Interviewer: The target is a YkuS family protein from Petroclostridium.
Target sequence: MGKKIAIEPALTPVKDFLNEKGYNVVSLTHGMRKDSTDYKQFDAIVVTGMSDDFAGMEDTKTDAVVIDASGLTPAQVENEIRTRTK
Starting binder sequence: SDEMEELFFEAFDKAFEKLKELAKKQGVPEEEIEEEVDNNTAFVYVALRMGYSVEKFLEKLENIMRRIIRKFKLPPEYLEEIMEAVREVAREN

Structure prediction before any mutation:
């Protein structure tokens, strides 16, 4: 399954791990915004921190999956992707 | 929508553009503010993906600016200068 995963650029170990596992991983950079209508195609978005700037995102469940990688190993992030996306 | 995407990025860009100008007056290198852009760009994508209203987006953007102002020990009045510029952009779009 070639799930499309958006990830913060700084999460290089997670990005590398997921790429090796066959996921389509896209780093969220300021420069990609010109193609950002594609933001709806991501099966999951992986970020660090569910701080005040992200507060309430866990409670706003539509079809979006947002995974907080803080304190997780790359394998644990993949586990979250597998269990929370279809 | 494409319109909401452009608005959120314009507001985000305006906030950091203003922050860079004000921080430079306080001796903060632009490079450090550029790191904050990179650290916070994911917020825009998440807000779009989760369907934030403009009002909620601006509220959370203000929190991000407040955090950065505190981090660099910038004058607290800069927050309102930044957010006034941001609101002007949002009002026109």
């Amino acid at each position: 399954m070639g799930k499309k995963i958006a990830i913060e650029p700084a999460l290089t170990p997670v990005k590398d791990f997921l790429n090796e596992k066959g996921y389509n991983v896209v780093s969220l950079t300021h420069g990609m915004r010109k193609d950002s209508t594609d933001y709806k195609q991501f099966d999951a978005i992986v970020v660090t921190g569910m701080s005040d700037d992200f507060a309430g995102m866990e409670d706003t469940k539509t079809d979006a999956v947002v995974i907080d990688a803080s304190g997780l190993t790359p394998a644990q992030v993949e586990n979250e992707i597998r269990t929370r996306t279809k | 929508s494409d319109e909401m995407e452009e608005l959120f990025f314009e507001a985000f860009d305006k906030a950091f553009e203003k922050l860079k100008e004000l921080a430079k007056k306080q001796g903060v290198p632009e490079e450090e503010i550029e790191e904050e852009v990179d650290n916070n760009t994911a917020f825009v994508y998440v807000a779009l993906r989760m369907g934030y209203s403009v009002e909620k987006f601006l509220e959370k953007l203000e929190n991000i600016m407040r955090r950065i102002i505190r981090k660099f020990k910038l004058p607290p009045e800069y927050l309102e200068e930044i957010m006034e510029a941001v609101r002007e952009v949002a009002r026109e779009n």
Everything we discuss is computed, structures and outcomes alike: each verdict comes from how a structure prediction model scores the interface, not from a laboratory assay. First step: Tyr45→Gln / Tyr52→Val. Good idea or bad idea for binding?

Designer: Bad idea; predicted binding drops, and the start stays the running best. Tyr45, on the binder's helix 2, packs against the target's Leu28 and Tyr39 and hydrogen-bonds to the backbone of the target's Thr29 and Arg33. Tyr52, in the loop after that helix, packs on the target's Met57. The variant's predicted structure is too uncertain to show what replaces those contacts. My inference is that losing two aromatic rings costs packing, but the pair can't be separated.

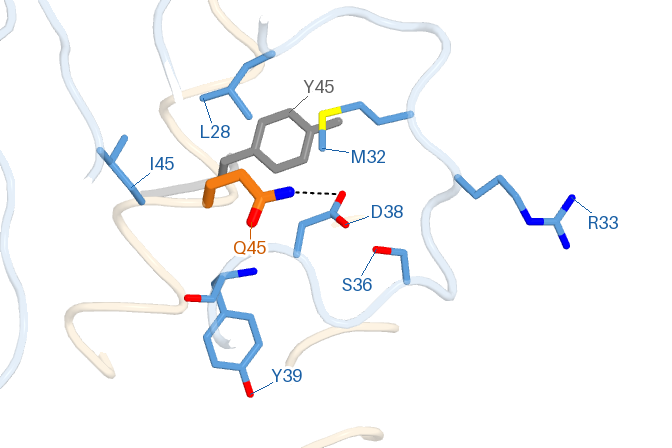
Tyr45→Gln near the target's Leu28, Tyr39 and Arg33, with the old side chain in gray, the new one in orange and target residues in blue. Only one of the repeated predictions is pictured each time, with dashes for its possible hydrogen bonds; the text goes by what most predictions agree on, which may be fewer bonds.

Interviewer: Next, Met50→Ile, near the end of helix 2. Does it leave the binder's affinity intact?

Designer: Yes, predicted affinity is intact, and the running best doesn't change. The binder's Met50 packs on the target's Met57; Ile50 packs on the target's Val66 instead. Binder Arg49 also picks up a salt bridge with the target's Asp63. One greasy side chain replaces another, which probably explains the small effect.

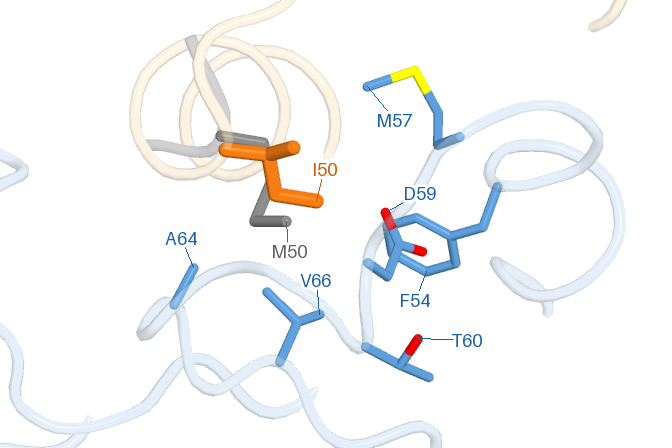
Met50→Ile beside the target's Met57 and Val66.

Interviewer: Classify the effect of Asn63→His, on helix 3: increased, decreased or unchanged?

Designer: Unchanged, by prediction, so the substitution isn't carried forward. Asn63 has no steady contact with the target, and His63 only grazes the target's Asp52 and Asp53. With so little touching before or after, a flat result is what I'd expect.

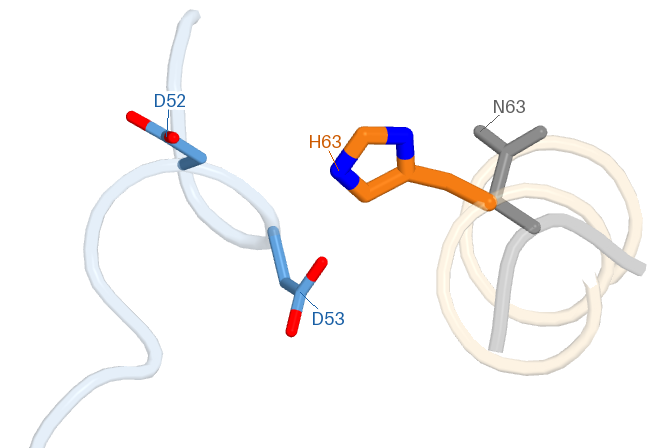
Asn63→His near the target's Asp52 and Asp53.

Interviewer: Now three at once: Glu5→Gln / Asp13→Asn on helix 1, and Lys60→Arg on helix 3. Good or bad for binding?

Designer: Neither, really. Predicted binding holds steady, and the running best remains the start. Gln5 packs on the target's Tyr39, where Glu5 had only light contacts. Asn13 loses Asp13's hydrogen bond to the target's His30 and its salt bridge with the target's Arg33. Arg60 keeps only a loose touch on the target's Asp52 and Asp53, whereas Lys60 bonded to the backbone of Asp52 and packed on Asp53. Binder Phe12 also comes away from His30. The contacts alone would suggest a loss, so they don't explain the level result.

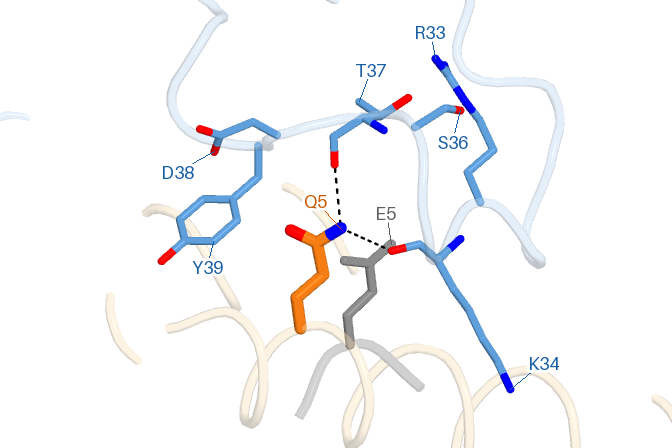
Glu5→Gln near the target's Tyr39, Ser36 and Arg33.

Interviewer: Asp2→Glu / Phe9→Trp, the first in the leading loop, the second on helix 1. Is affinity left intact?

Designer: Yes, it is predicted to stay intact, and neither substitution is kept. Asp2 brushes the target's Thr37, and Glu2 has no steady contact. Phe9 packs on the target's Arg33, and so does Trp9. The likely reason is that one large aromatic ring stands in for another against the same residue.

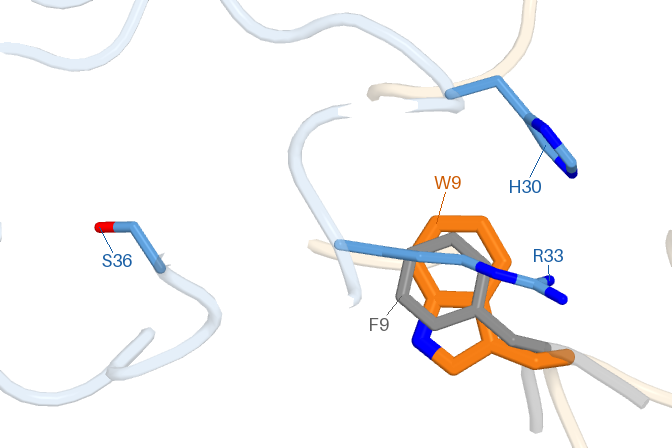
Phe9→Trp against the target's Arg33, with His30 and Ser36 nearby.

Interviewer: Classify this one: Asp2→Glu / Arg49→Val / Met50→Trp.

Designer: Unchanged, as modelled; the running best stands. On helix 2, Arg49 packs on the target's Tyr39, Ile45 and Ala64 and bonds to the backbone of Phe42. Val49 keeps only the packing on Ile45 and Ala64. Trp50 reaches more than Met50 did: the target's Asp53, Phe54, Met57 and Val66. Glu2 again loses the light touch on Thr37. Elsewhere, binder Phe12 and Thr41 leave His30, and Lys60 loses its bond to Asp52's backbone. Perhaps the larger ring's packing offsets those losses, though the combination can't prove it.

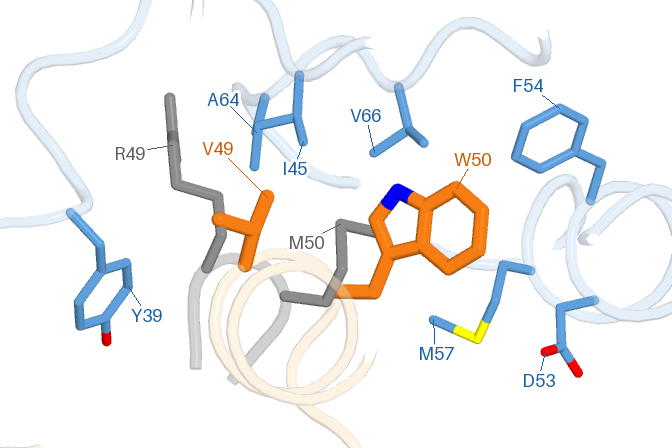
Arg49→Val and Met50→Trp near the target's Ile45, Phe54, Met57 and Val66.

Interviewer: Val46→Asp, alone, in the middle of helix 2. Good idea or bad idea?

Designer: Bad idea; binding is predicted to drop a long way, so Val46 stays. Val46 packs on the target's Phe54, and the region around it includes Ile45, Val47 and Val66 of the target. No trustworthy pose comes back for Asp46. The likely reason is simple: a negative charge is a poor fit among greasy side chains. As the only substitution, it carries the whole effect.

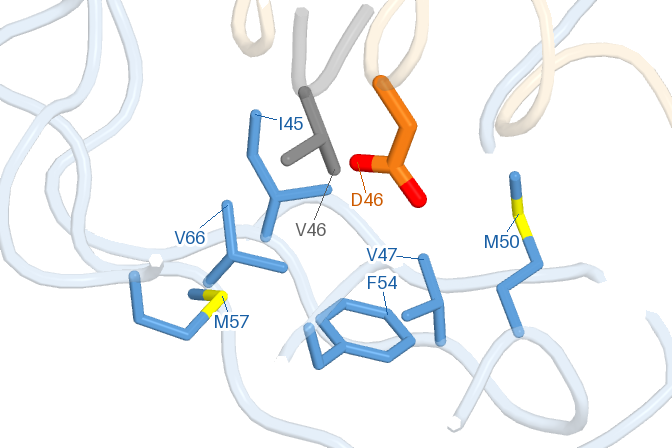
Val46→Asp facing the target's Phe54, Ile45 and Val66.

Interviewer: Does Phe43→Asn / Leu48→Val, both on helix 2, leave affinity intact?

Designer: No, predicted affinity drops, and the running best is kept. Phe43 only skims the target's Asp53, while Leu48 packs on the target's Tyr39. The new contacts can't be read with confidence. Both substitutions shrink a greasy side chain or make it polar, which may weaken packing, but the step doesn't say which matters more.

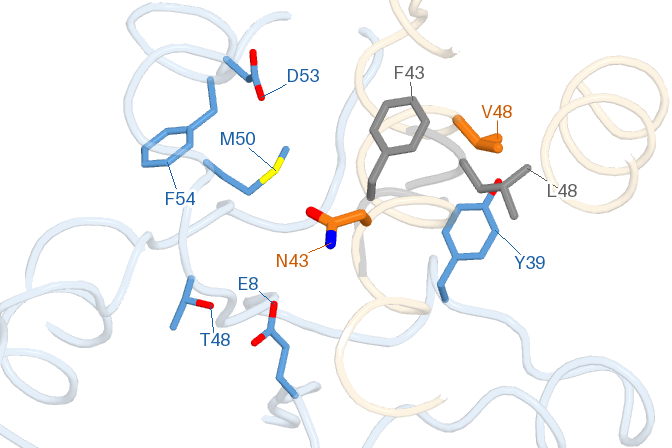
Phe43→Asn and Leu48→Val near the target's Asp53 and Tyr39.

Interviewer: Classify Glu5→Arg / Leu48→Ala.

Designer: Decreased, according to the prediction; neither is carried forward. Glu5 lies lightly against the target's Arg33, Ser36, Thr37 and Tyr39, and Leu48 packs on Tyr39. The variant gives no dependable pose. Arg5 puts a positive charge near the target's Arg33, and Ala48 offers less surface to Tyr39. Either could contribute.

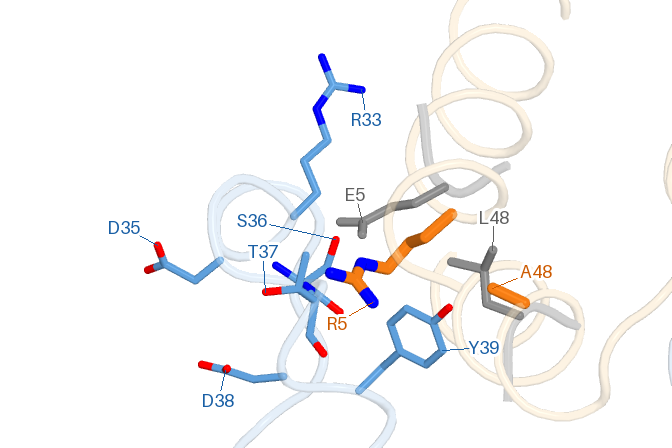
Glu5→Arg and Leu48→Ala, laid onto the earlier design's pose, near the target's Arg33 and Tyr39.

Interviewer: Phe9→Glu / Leu48→Met / Arg67→Ala, one on each helix. Good or bad?

Designer: Bad; predicted binding falls, and the start is still the running best. Phe9 packs on the target's Arg33, Leu48 on the target's Tyr39, and Arg67 forms a salt bridge with the target's Asp53. The replacements' contacts can't be judged. Ala67 cannot form that salt bridge, a plausible part of the cost, but all three changes are tangled together.

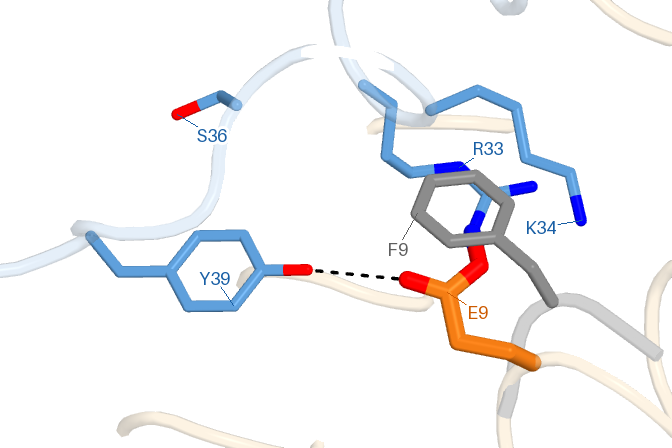
Phe9→Glu near the target's Arg33 and Tyr39.

Interviewer: Val37→Trp, near the start of helix 2. Is affinity left intact?

Designer: No, predicted affinity actually increases, and Trp37 joins the running best. Val37 already packs on the target's His30, and Trp37 does the same with a much larger aromatic surface, the probable source of the gain. Nearby, binder Glu34 and Asp38 now hydrogen-bond to His30, and Asp38 packs on the target's Thr29. In exchange, Phe12 and Asp13 lose their contacts with His30, and Lys60 loses its bond to Asp52's backbone.

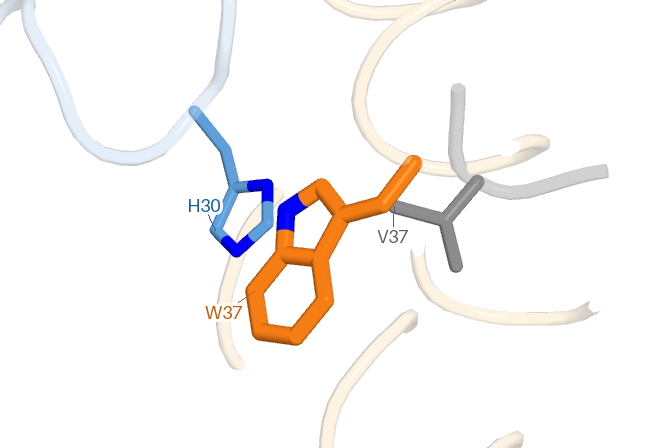
Val37→Trp against the target's His30.

Interviewer: On that new background, classify Trp37→Lys / Asn39→Ala / Arg49→Asp.

Designer: Decreased, and by a lot, in the prediction. The running best keeps Trp37, Asn39 and Arg49. Trp37 packs on the target's His30; Asn39 barely meets the target's Glu8, Pro9 and Ala10. Arg49's side chain bonds to the backbone of the target's Tyr39 and Phe42 and packs on Tyr39 and Ala64, while its own backbone bonds to Thr62. No reliable pose shows the replacements. Removing the ring at 37 and reversing the charge at 49 are both plausible causes, not separable here.

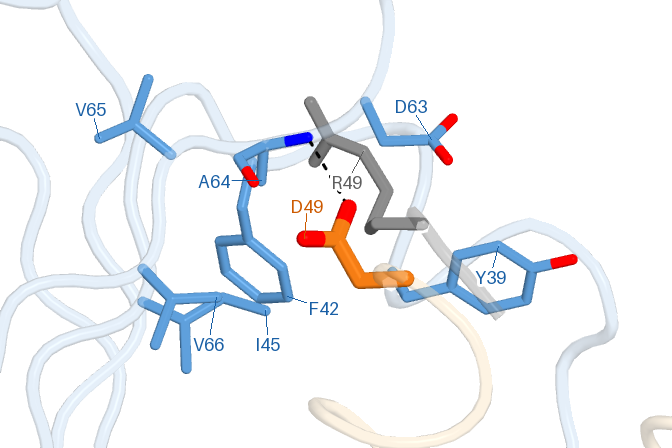
Arg49→Asp near the target's Tyr39, Phe42 and Ala64.

Interviewer: Glu5→Leu / Arg49→Glu. Good idea or bad idea?

Designer: Bad idea; binding is predicted to fall sharply, so both are left out. Leu5 only grazes the target's Tyr39, where Glu5 packs. Glu49 packs on the target's Thr62 and Ala64 but loses Arg49's bonds to the backbone of Tyr39 and Phe42. The whole pose shifts: Trp37 leaves His30 and Thr41 leaves Thr29, while binder Phe16, Glu34 and Asp38 pack on His30. The charge reversal at 49 is a reasonable suspect, but Leu5 came with it.

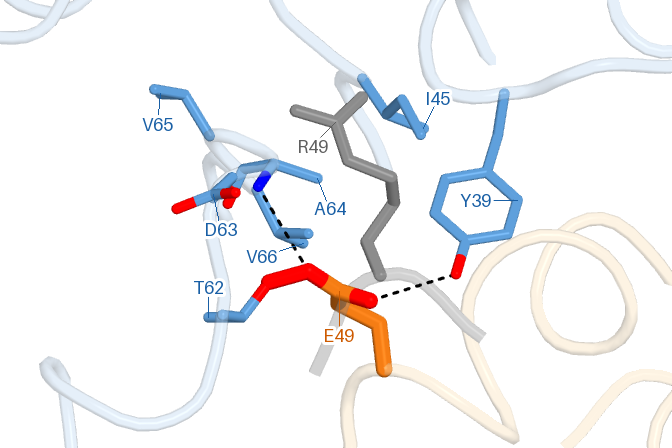
Arg49→Glu near the target's Tyr39, Thr62 and Ala64.

Interviewer: Does Glu5→Arg / Glu34→Lys leave affinity intact?

Designer: No, affinity is predicted to drop heavily, and the running best is untouched. Arg5 actually gains contacts: it bonds to the backbone of the target's Arg33 and packs on Ser36 and Tyr39. Lys34 loses Glu34's hydrogen bond to the target's His30 and finds nothing steady instead. Binder Phe16 now packs on His30, and Tyr45 bonds to Met32's backbone. So extra contacts don't rescue the design. Two acids became bases near the target's Arg33 and His30, and charge may be the problem.

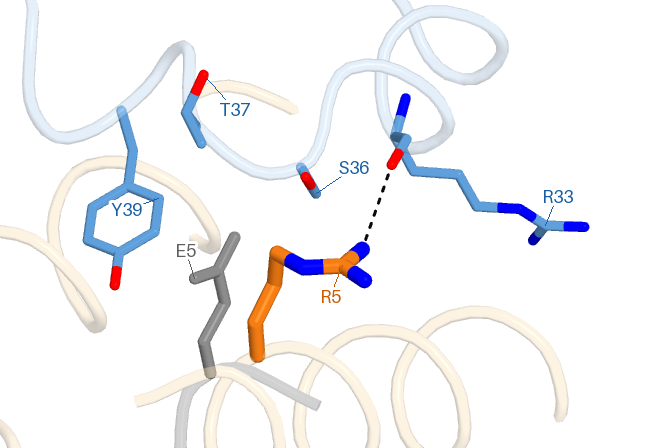
Glu5→Arg near the target's Arg33, Ser36 and Tyr39.

Interviewer: Met50→Ile returns, now alongside Trp37. Classify it.

Designer: Decreased this time, by prediction; Met50 stays. Here the binder's Met50 packs on the target's Ala64 and Val66, whereas Ile50 packs on the target's Met50, Phe54 and Met57. The pose shifts, and Trp37 and Thr41 lose their packing on His30 and Thr29. Glu34 swaps its hydrogen bond to His30 for packing, and Phe16 and Asp38 pack there too. Perhaps the lost Trp37 packing outweighs the new contacts. The same substitution was neutral on the start, so its effect depends on its surroundings.

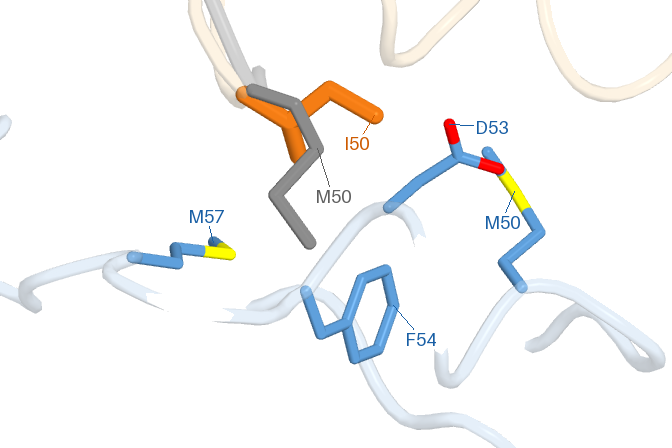
Met50→Ile near the target's Met50, Phe54 and Met57, with the old binder laid onto the new pose.

Interviewer: Glu5→Pro / Arg49→Asn. Good or bad for binding?

Designer: Good idea; affinity is predicted to rise, and both enter the running best. Pro5 packs on the target's Ser36 and Tyr39. Asn49 still bonds to Tyr39's backbone, adds a hydrogen bond to Thr62 and a backbone-to-backbone one with Lys61, and packs on Thr60 and Thr62. Thr41 gains Leu28 and Phe16 gains His30; Glu34 now packs on His30 instead of bonding to it, and Val46 leaves Ile45. A small, polar, uncharged side chain seems to suit this threonine-rich stretch, though Pro5 may share the credit.

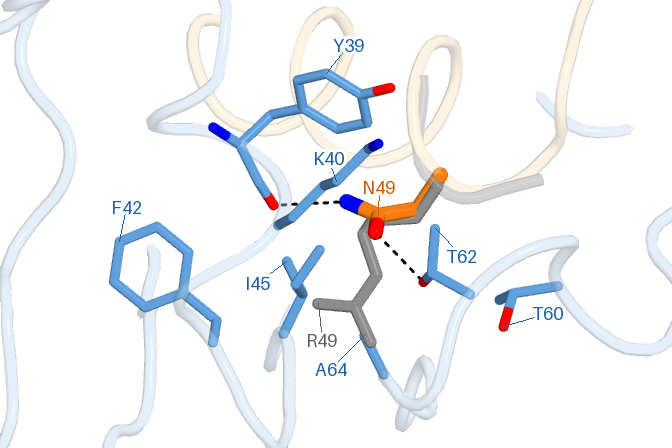
Arg49→Asn near the target's Tyr39, Thr60 and Thr62.

Interviewer: Pro5→Tyr, alone. Does affinity stay intact?

Designer: Yes, predicted affinity is intact, and Pro5 remains. Tyr5 packs on the target's Arg33, Asp35, Ser36 and Tyr39, and hydrogen-bonds to Asp35's backbone and to the target's Asp38. Glu34 regains its bond to His30, while Phe16 and Glu34 lose their packing there. The contacts don't explain why so much new touching brings no gain.

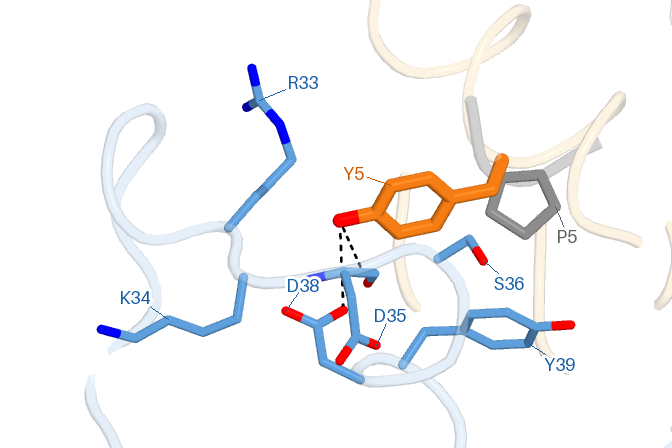
Pro5→Tyr near the target's Arg33, Asp35, Ser36 and Asp38.

Interviewer: Classify Glu6→Arg / Phe43→Leu / Met50→Ile.

Designer: Increased, in the prediction, and all three are carried forward. Arg6, like Glu6, barely meets the target's Ser36. Leu43 packs on the target's Met50, where Phe43 had no steady contact. Ile50 packs on the target's Phe54 rather than Met57 and Thr60. Asp2 now bonds to and packs on Ser36, and Glu34 bonds to His30 again, while Phe16 and Glu34 lose packing there and Asn39 loses its bond to Ala10's backbone. Better greasy packing from Leu43 and Ile50 is a plausible cause, but no single substitution earns the credit.

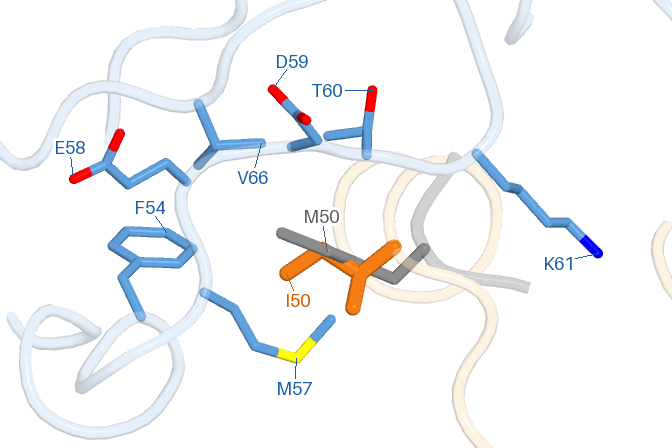
Met50→Ile near the target's Phe54, Met57 and Thr60.

Interviewer: So where does the design end up?

Designer: This last running best is the best overall, predicted to bind far better than the start. It carries Glu5→Pro, Glu6→Arg, Val37→Trp, Phe43→Leu, Arg49→Asn and Met50→Ile.
Final binder sequence: SDEMPRLFFEAFDKAFEKLKELAKKQGVPEEEIEEEWDNNTALVYVALNIGYSVEKFLEKLENIMRRIIRKFKLPPEYLEEIMEAVREVAREN

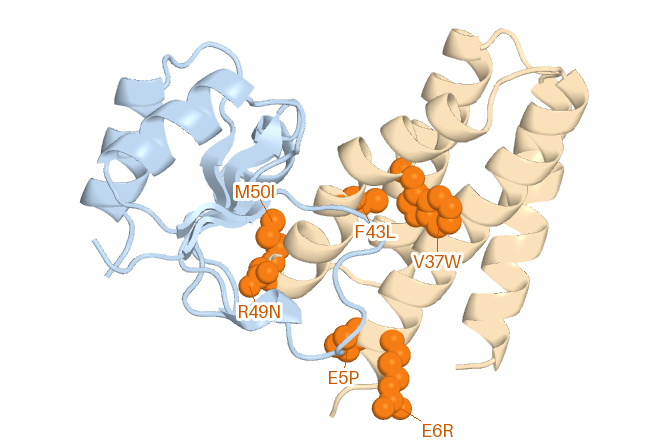
The whole final complex, target in pale blue and binder in pale orange, with the side chains that differ from the start as orange spheres.

Interviewer: What does this target want from a binder?

Designer: The predictions favor a helix 2 that carries most of the interface. At 37 they favor a large aromatic ring against the target's His30, the clearest single gain. Position 46 wants a greasy side chain; an acid there is predicted to be very costly. Leucine at 48 looks worth keeping against Tyr39, since valine, alanine and methionine all came with losses, though always in company. Tyr45 also looks valuable, with the same doubt.

At 49, asparagine fits best so far, valine and arginine are workable, and both acids appeared in designs that fell far. At 50, greasy side chains are tolerated, but isoleucine was neutral, harmful or part of a gain depending on its neighbors.

On helix 1, position 5 accepts proline or tyrosine equally, while arginine there twice accompanied a loss. Position 9 accepts either phenylalanine or tryptophan. Keeping Glu34 near His30 seems prudent, though its swap to lysine was never tested alone. On helix 3, Lys60 meets the target's Asp53 in the final model, and arginine was tolerated there.

The broad lesson is to match greasy with greasy, avoid acids at 46 and probably 49, and not to count contacts as proof: several designs gained them without any predicted benefit.